Researcher: The target is a bacterial DUF5082 domain-containing protein.

Target sequence: MGRAALQAQLHKLSKDFSTVTANILELESVKSTLSGVSTEITYELTDYDTVKTSYNLAGTSYEQETSNEEKLLKDASTKYEEHKTNTLSKLTIKIDELKSEAAGLRFGMNALSYEIANTEED

Starting nanobody: ELQLVESGGGLVQAGGSLTVSCAASGFTISDYIIGWSRQAPGKERELVAYISPLGNIKYEDTVKGRFTISRDNAKNTLYLQMNSLKPEDTAMYYCARVTLGDPISFYWGQGTQVTVSG

This is the structural model for those sequences.
């Protein structure tokens, strides 16, 4: 391969390296932001004691509905946490893949620069 | 089918010597730029040494004079002889192949751990 062709490939590697490095920074920022997102779902049942007292024995049915709602919210929070954890794992894998690619591009750029210096002009 | 398998890593005392090997299959190592990189905990992977198809050899400045890269074309195997080892040489050592083409391609082995205590 002639020197001019090697120099063109070095330019392409340098561009690819810049693109991969920019993508790593972007994904690391997204991962950091997601790590800080709360998955907890909360609500307050106002006047619970008032409603319970007013309904006397009928409070049994009301207590069951409140318990069912609390369970549903807890289940939803658990599912959100699972999705967050899965997404963070996928981001980590992709970031690691990009870092490996960046290291390969850096290796290639170093090797190619040395070959250019040792290749005579066409 | 293409594989790079590193071996020979281990624990060694500061000032000691160790040789790591990279057995290649699925391609002929003398046709490619092939060499070694290393990655210490918390640091980026850095070039250590390589051999080009033309026989040009390059070492990173911090290992020059202490490390020797070589290849055995009959065994399709790349070597890195490491002498006068220092604690800062502690890293996972990776064999790497680079193909200059369009597109340029590269491939890494799984790595072999070298730990220098001292």
């Amino acid at each position: 391969m002639g020197r001019a062709a090697l120099q063109a490939q070095l330019h392409k590697l340098s561009k690819d390296f810049s693109t991969v490095t920019a993508n790593i920074l972007e994904l690391e920022s997204v991962k950091s932001t997601l790590s800080g997102v709360s998955t907890e779902i909360t609500y307050e049942l106002t006047d619970y004691d008032t409603v319970k007292t007013s309904y006397n024995l009928a409070g049994t049915s009301y207590e069951q509905e409140t318990s069912n709602e609390e369970k549903l919210l807890k289940d939803a929070s658990t599912k959100y946490e699972e999705h967050k954890t899965n997404t963070l794992s996928k981001l980590t894998i992709k970031i690691d893949e990009l870092k490996s690619e960046a290291a390969g591009l850096r290796f290639g750029m170093n090797a190619l620069s040395y070959e250019i210096a040792n290749t005579e002009e066409d | 089918e293409l594989q790079l398998v590193e071996s020979g890593g281990g624990l060694v005392q500061a000032g000691g010597s160790l040789t790591v090997s990279c057995a290649a299959s699925g391609f002929t190592i003398s046709d490619y730029i092939i060499g070694w990189s290393r990655q210490a905990p918390g640091k980026e992977r850095e070039l250590v040494a390589y051999i080009s198809p033309l026989g040009n050899i390059k070492y990173e400045d911090t290992v020059k004079g202490r490390f020797t890269i070589s290849r055995d074309n009959a065994k399709n195997t790349l070597y890195l002889q490491m002498n006068s080892l220092k604690p800062e040489d502690t890293a996972m050592y990776y064999c790497a192949r680079v193909t200059l083409g369009d597109p340029i391609s590269f491939y890494w082995g799984q790595g072999t751990q070298v730990t220098v205590s001292g």

Modeller: Every structure and every verdict on binding here comes from computation, not from measurement.

Researcher: Numbering sequentially along each chain, what does p.Gly35Arg in the binder's CDR1 do?

Modeller: It scores below the starting design, which remains the baseline. Neither version is placed reliably on the target, so contacts cannot explain the drop.

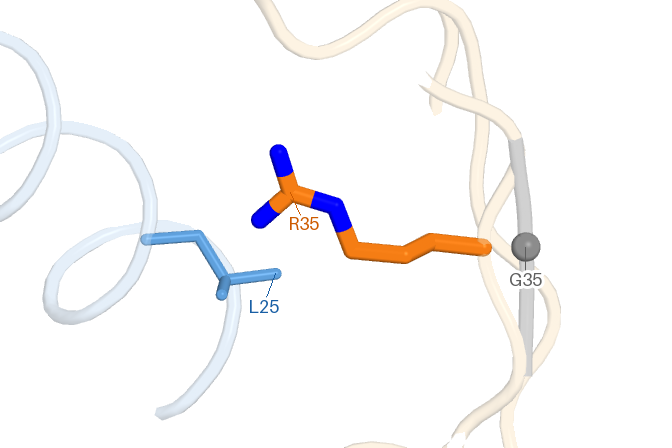
The p.Gly35Arg site near target Leu25, with the old binder overlaid on the new pose, the old residue gray, the new one orange and the target blue. In every panel, a dashed line is a polar contact in that particular model; the discussion ignores those that don't recur across predictions.

Researcher: What about p.Ala96Leu, at the base of CDR3?

Modeller: This mutant scores above the baseline and replaces it. The binder now adopts a credible pose, with Leu96 against target Phe107. The longer hydrocarbon side chain probably gives that aromatic ring more nonpolar surface to rest on.

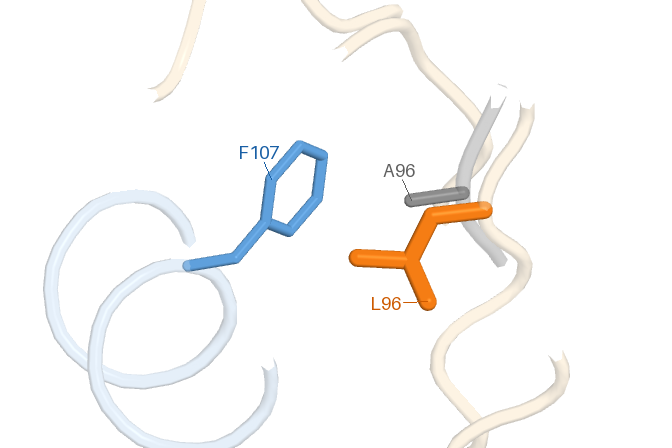
The p.Ala96Leu mutation beside target Phe107.

Researcher: And p.Ile33Leu/p.Asn56His, in CDR1 and CDR2?

Modeller: The pair scores level with the baseline and is not kept. Binder Leu33 touches target Ala111 as isoleucine does. Binder His56 preserves asparagine's hydrogen bond and packing with target Glu115, though not its contact with Tyr114, so much of the chemistry stays the same.

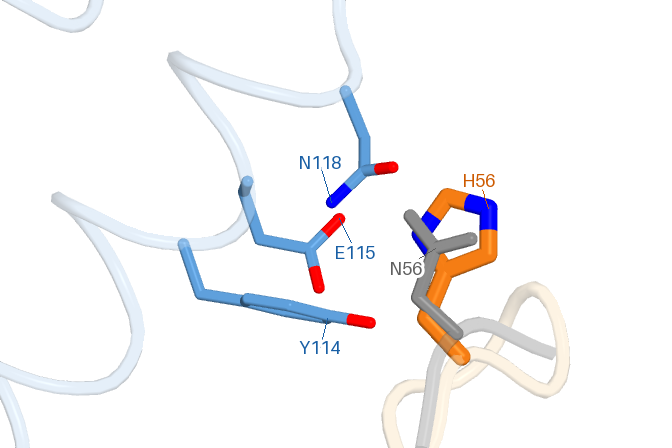
The p.Asn56His mutation with target Tyr114, Glu115 and Asn118.

Researcher: How does p.Leu96His fare?

Modeller: It scores far below the baseline. The leucine that lies against target Phe107 is gone, and the binder's placement becomes uncertain again. Histidine has bulk, but its polar ring seems a poor match for this hydrophobic spot.

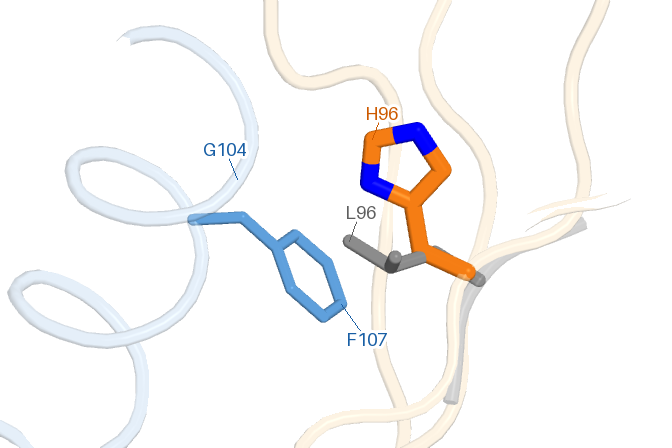
The p.Leu96His mutation with target Gly104 and Phe107.

Researcher: Further along CDR3, what comes of p.Leu100Tyr?

Modeller: The score hardly moves, so leucine stays. Tyrosine retains the contact with target Leu112, adds Leu13 and Gly108, and hydrogen-bonds to the backbone of Gly108 and Leu112. Meanwhile, binder Arg45 loses its backbone hydrogen bond to target Arg106. Extra local contacts need not improve the whole interface.

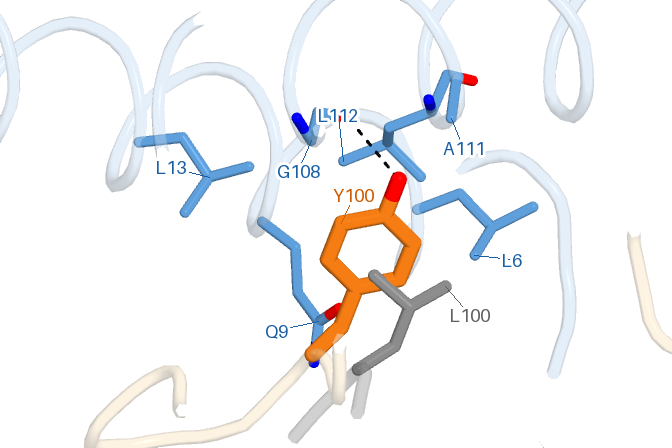
The p.Leu100Tyr mutation among target Leu13, Gly108, Ala111 and Leu112.

Researcher: What happens with p.Leu54Arg/p.Leu96Ala?

Modeller: This mutant scores about the same as the baseline, which stands. In CDR2, Leu54 has no consistent partner, whereas Arg54 forms a salt bridge with target Glu115. Binder Ala96 still touches target Phe107. Since alanine is the poorer residue at 96 without Arg54, the salt bridge may be compensating for the smaller side chain.

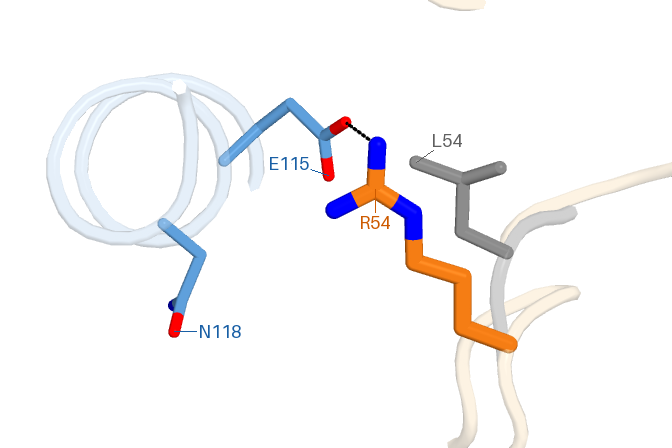
The p.Leu54Arg mutation with target Glu115 and Asn118.

Researcher: And p.Ile104Phe in CDR3?

Modeller: It scores far above the baseline and is carried forward with Leu96. Isoleucine reaches only target Leu13, while phenylalanine also covers target Gly104, Leu105 and Gly108. Glycines leave a helix surface open, which plausibly suits a broad, flat ring.

The neighbours adjust too. Binder Leu100 gains packing with target Gly108 and a backbone hydrogen bond to Gln9, and binder Tyr50 switches its hydrogen bond from the target's Ala111 backbone to Glu115. Binder Ile33 leaves target Ala111, and binder Arg45 loses its backbone bond to target Arg106.

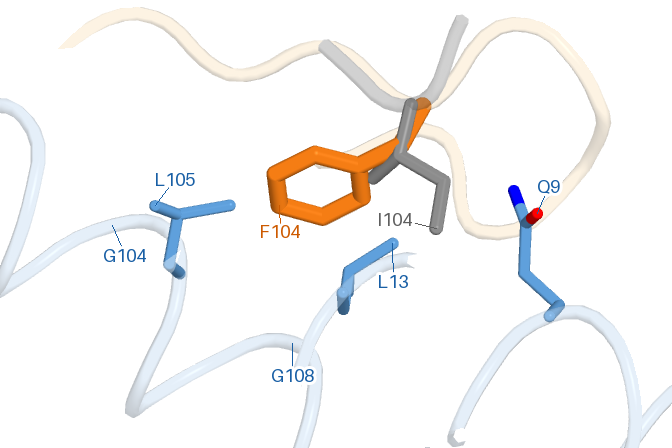
The p.Ile104Phe mutation among target Gln9, Leu13, Gly104, Leu105 and Gly108.

Researcher: In the same loop, how does p.Gly101His compare?

Modeller: It scores on a par with the baseline and is set aside. Glycine's backbone hydrogen bond to target Gln9 gives way to histidine resting against target Met1, and binder Phe104 slips off target Gly104. Those losses appear either minor or offset by the new contact.

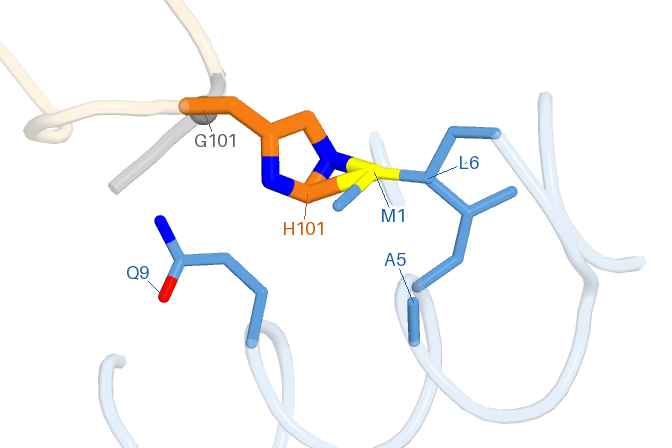
The p.Gly101His mutation with target Met1, Ala5, Leu6 and Gln9.

Researcher: What about p.Tyr50Asn/p.Phe104Lys, spanning CDR2 and CDR3?

Modeller: Together they score far below the baseline. Binder Asn50 still meets target Phe107 and Ala111 but lacks tyrosine's hydrogen bond to Glu115, and binder Lys104 finds no lasting contact. The pose shifts, bringing binder Ile33 and Ser52 onto the target while Leu100 and Gly101 lose contacts. A charge probably suits the ring's nonpolar patch badly, but the two mutations' effects cannot be separated here.

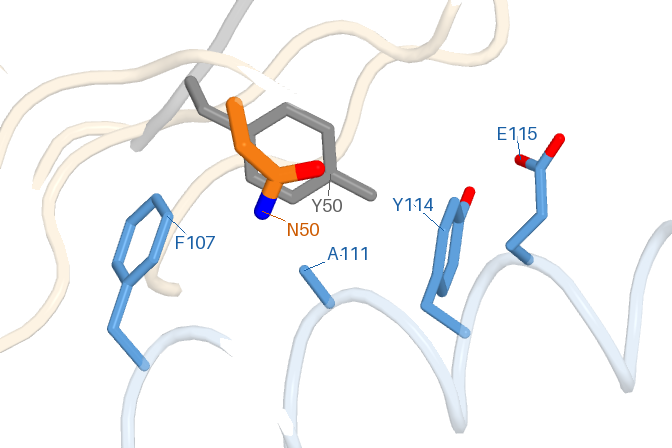
The p.Tyr50Asn mutation with target Phe107, Ala111, Tyr114 and Glu115.

Researcher: How does p.Leu100Gln/p.Pro103Ser do?

Modeller: This CDR3 pair also lands far below the baseline. Binder Leu100 lies across target Gly108, Ala111 and Leu112, whereas glutamine only grazes Gln9 and Leu112. Serine loses proline's faint touch on target Gln9, and binder Tyr50 loses its bond to target Glu115, although other contacts form. Lost hydrophobic packing, a floppier loop without proline, or both could be responsible.

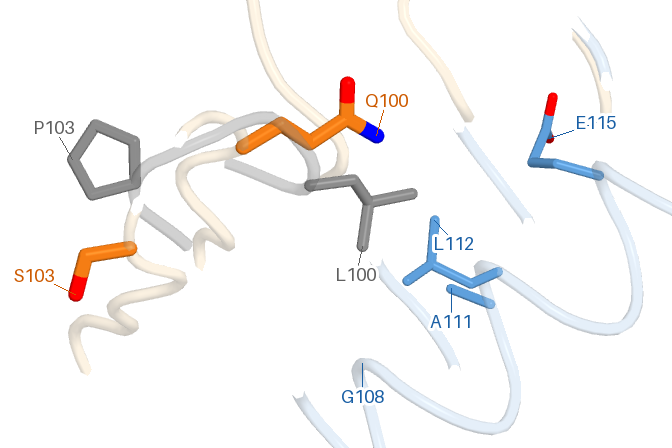
The p.Leu100Gln/p.Pro103Ser mutations with target Gly108, Ala111, Leu112 and Glu115.

Researcher: And p.Val98Ala, also in CDR3?

Modeller: The score is essentially unchanged, and valine is retained. Either residue touches target Phe107, and with alanine, binder Ile33 also settles against that ring, perhaps making up for the lost bulk.

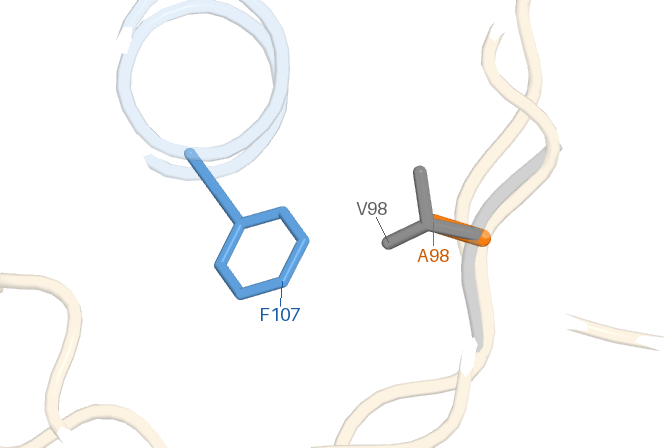
The p.Val98Ala mutation beside target Phe107.

Researcher: What does p.Tyr50Thr do?

Modeller: It drops the score far below the baseline. Tyrosine lies against target Phe107 and Ala111 and hydrogen-bonds to Glu115, and threonine sustains none of this. In the binder's framework, Glu44 also loses its salt bridge to target Arg106, and Arg45 its contact with target Ala103. Threonine has a hydroxyl too, but apparently lacks the reach and surface of the aromatic ring.

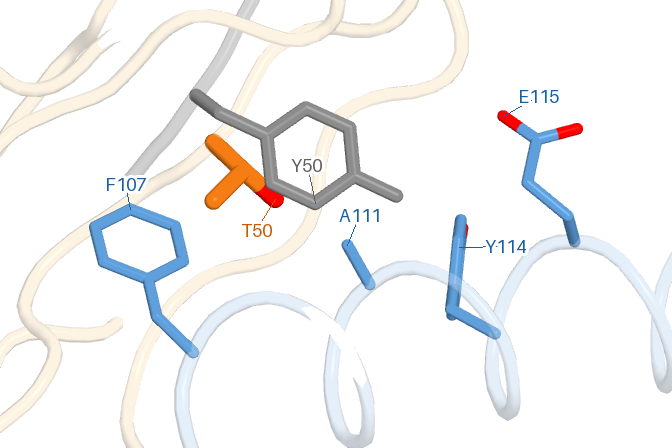
The p.Tyr50Thr mutation with target Phe107, Ala111, Tyr114 and Glu115.

Researcher: Where does p.Leu100Phe rank?

Modeller: It scores below the baseline. Phenylalanine covers target Gly108, Ala111 and Leu112 as leucine does, but the backbone hydrogen bond to Gln9 disappears, and binder Phe104 parts from target Gly104. Tyrosine is tolerated at 100 when the binder has Ile104, so a ring here may be harder to accommodate alongside Phe104, though the contacts do not establish that.

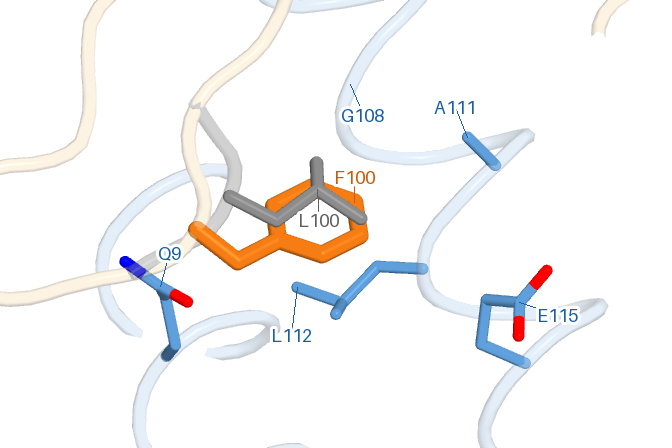
The p.Leu100Phe mutation among target Gln9, Gly108, Ala111 and Leu112.

Researcher: What about p.Gly101Thr?

Modeller: It roughly ties with the baseline, so glycine stays. Like histidine, threonine trades the backbone bond to target Gln9 for contact with Met1, and binder Phe104 again leaves target Gly104. This position seems to accept quite different side chains.

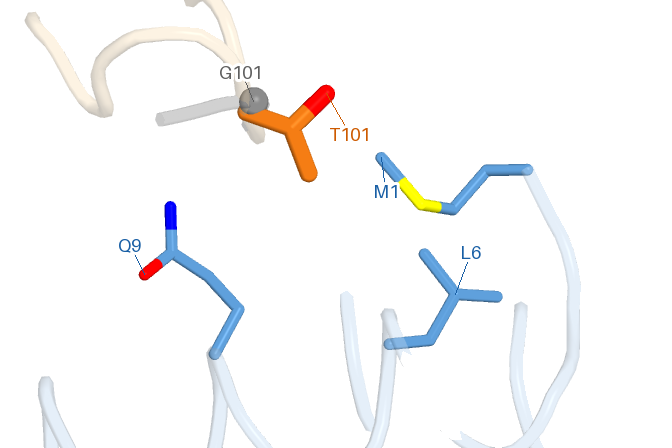
The p.Gly101Thr mutation with target Met1, Leu6 and Gln9.

Researcher: And p.Phe104His?

Modeller: That mutant scores far below the baseline. Histidine abandons target Leu13, Gly104, Leu105 and Gly108 to touch and hydrogen-bond with Asp16. Binder Leu100 comes away from target Gly108 and Ala111, and binder Ser52 replaces Tyr50 in bonding to target Glu115. Ring shape alone seems insufficient, as this patch appears to need a nonpolar one.

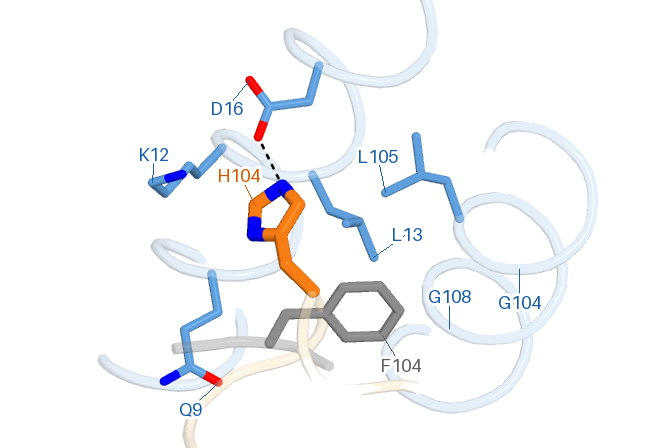
The p.Phe104His mutation among target Leu13, Asp16, Gly104, Leu105 and Gly108.

Researcher: Back in CDR1, how does p.Ile33Phe fare?

Modeller: It scores neither clearly above nor below the baseline and is not adopted. Isoleucine only brushes target Phe107, while phenylalanine leans on Glu115. A nonpolar ring offers that charged residue no salt bridge and probably adds little.

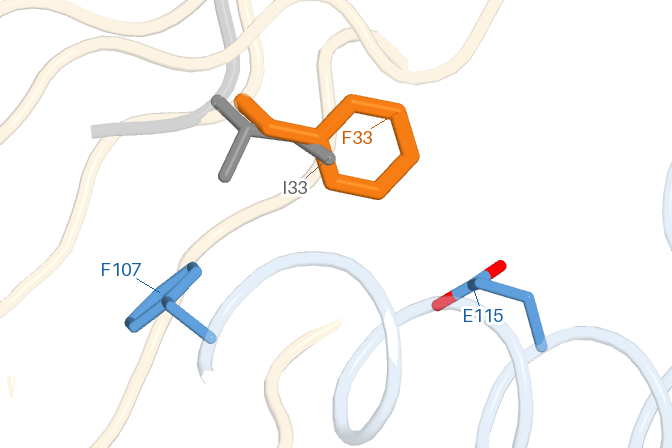
The p.Ile33Phe mutation with target Phe107 and Glu115.

Researcher: What comes of p.Asn56Arg/p.Leu96Ile?

Modeller: The pair scores above the baseline, and both are kept. Binder Asn56 has no stable contact in the baseline, but Arg56 stretches along target Tyr114 and Asn118 and forms a salt bridge with Glu115. The backbone of binder Ile57 gains a hydrogen bond to target Tyr114. Binder Ile96 meets target Phe107 as leucine does. The new contacts cluster around the arginine, but neither mutation appears alone, so the gain belongs to the pair.

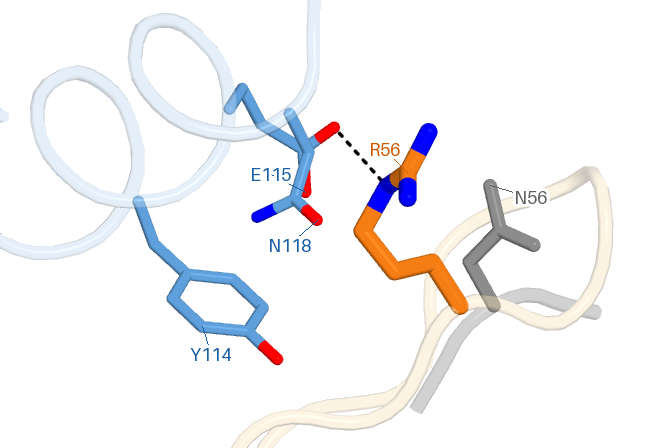
The p.Asn56Arg mutation with target Tyr114, Glu115 and Asn118.

Researcher: Which design ranks highest overall?

Modeller: The one carrying p.Asn56Arg/p.Ala96Ile/p.Ile104Phe relative to the start. It scores far above the starting design, and its interface is predicted with confidence.

Its sequence: ELQLVESGGGLVQAGGSLTVSCAASGFTISDYIIGWSRQAPGKERELVAYISPLGRIKYEDTVKGRFTISRDNAKNTLYLQMNSLKPEDTAMYYCIRVTLGDPFSFYWGQGTQVTVSG

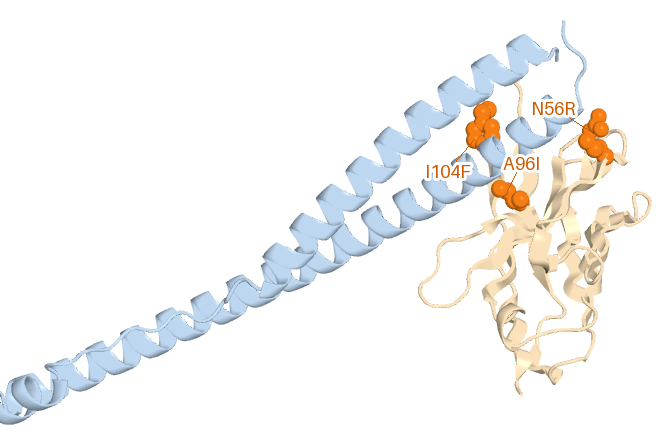
The whole final complex, with the target pale blue, the binder pale orange and the side chains that differ from the start as orange spheres.

Researcher: What does this target want from a binder?

Modeller: The predictions favor nonpolar cover for its helical face. That means phenylalanine at binder position 104, over target Leu13, Gly104, Leu105 and Gly108; leucine at 100, across target Gly108, Ala111 and Leu112; and leucine or isoleucine at 96, against target Phe107.

Around that core, they favor long side chains that combine packing with polar bonds. Binder Tyr50 spans target Phe107, Ala111 and Glu115, and the best design adds Arg56 beside target Tyr114 and Glu115. It also has salt bridges from binder Glu44 to target Arg106 and from binder Asp102 to target Lys12, though no mutant changes those binder residues.

The predictions argue against polar or charged residues at binder positions 96 and 104, a short side chain at 50, arginine at 35, and either phenylalanine at 100 or Gln100 paired with Ser103. Positions 33, 98 and 101 tolerate the substitutions tried, with no clear gain in predicted binding.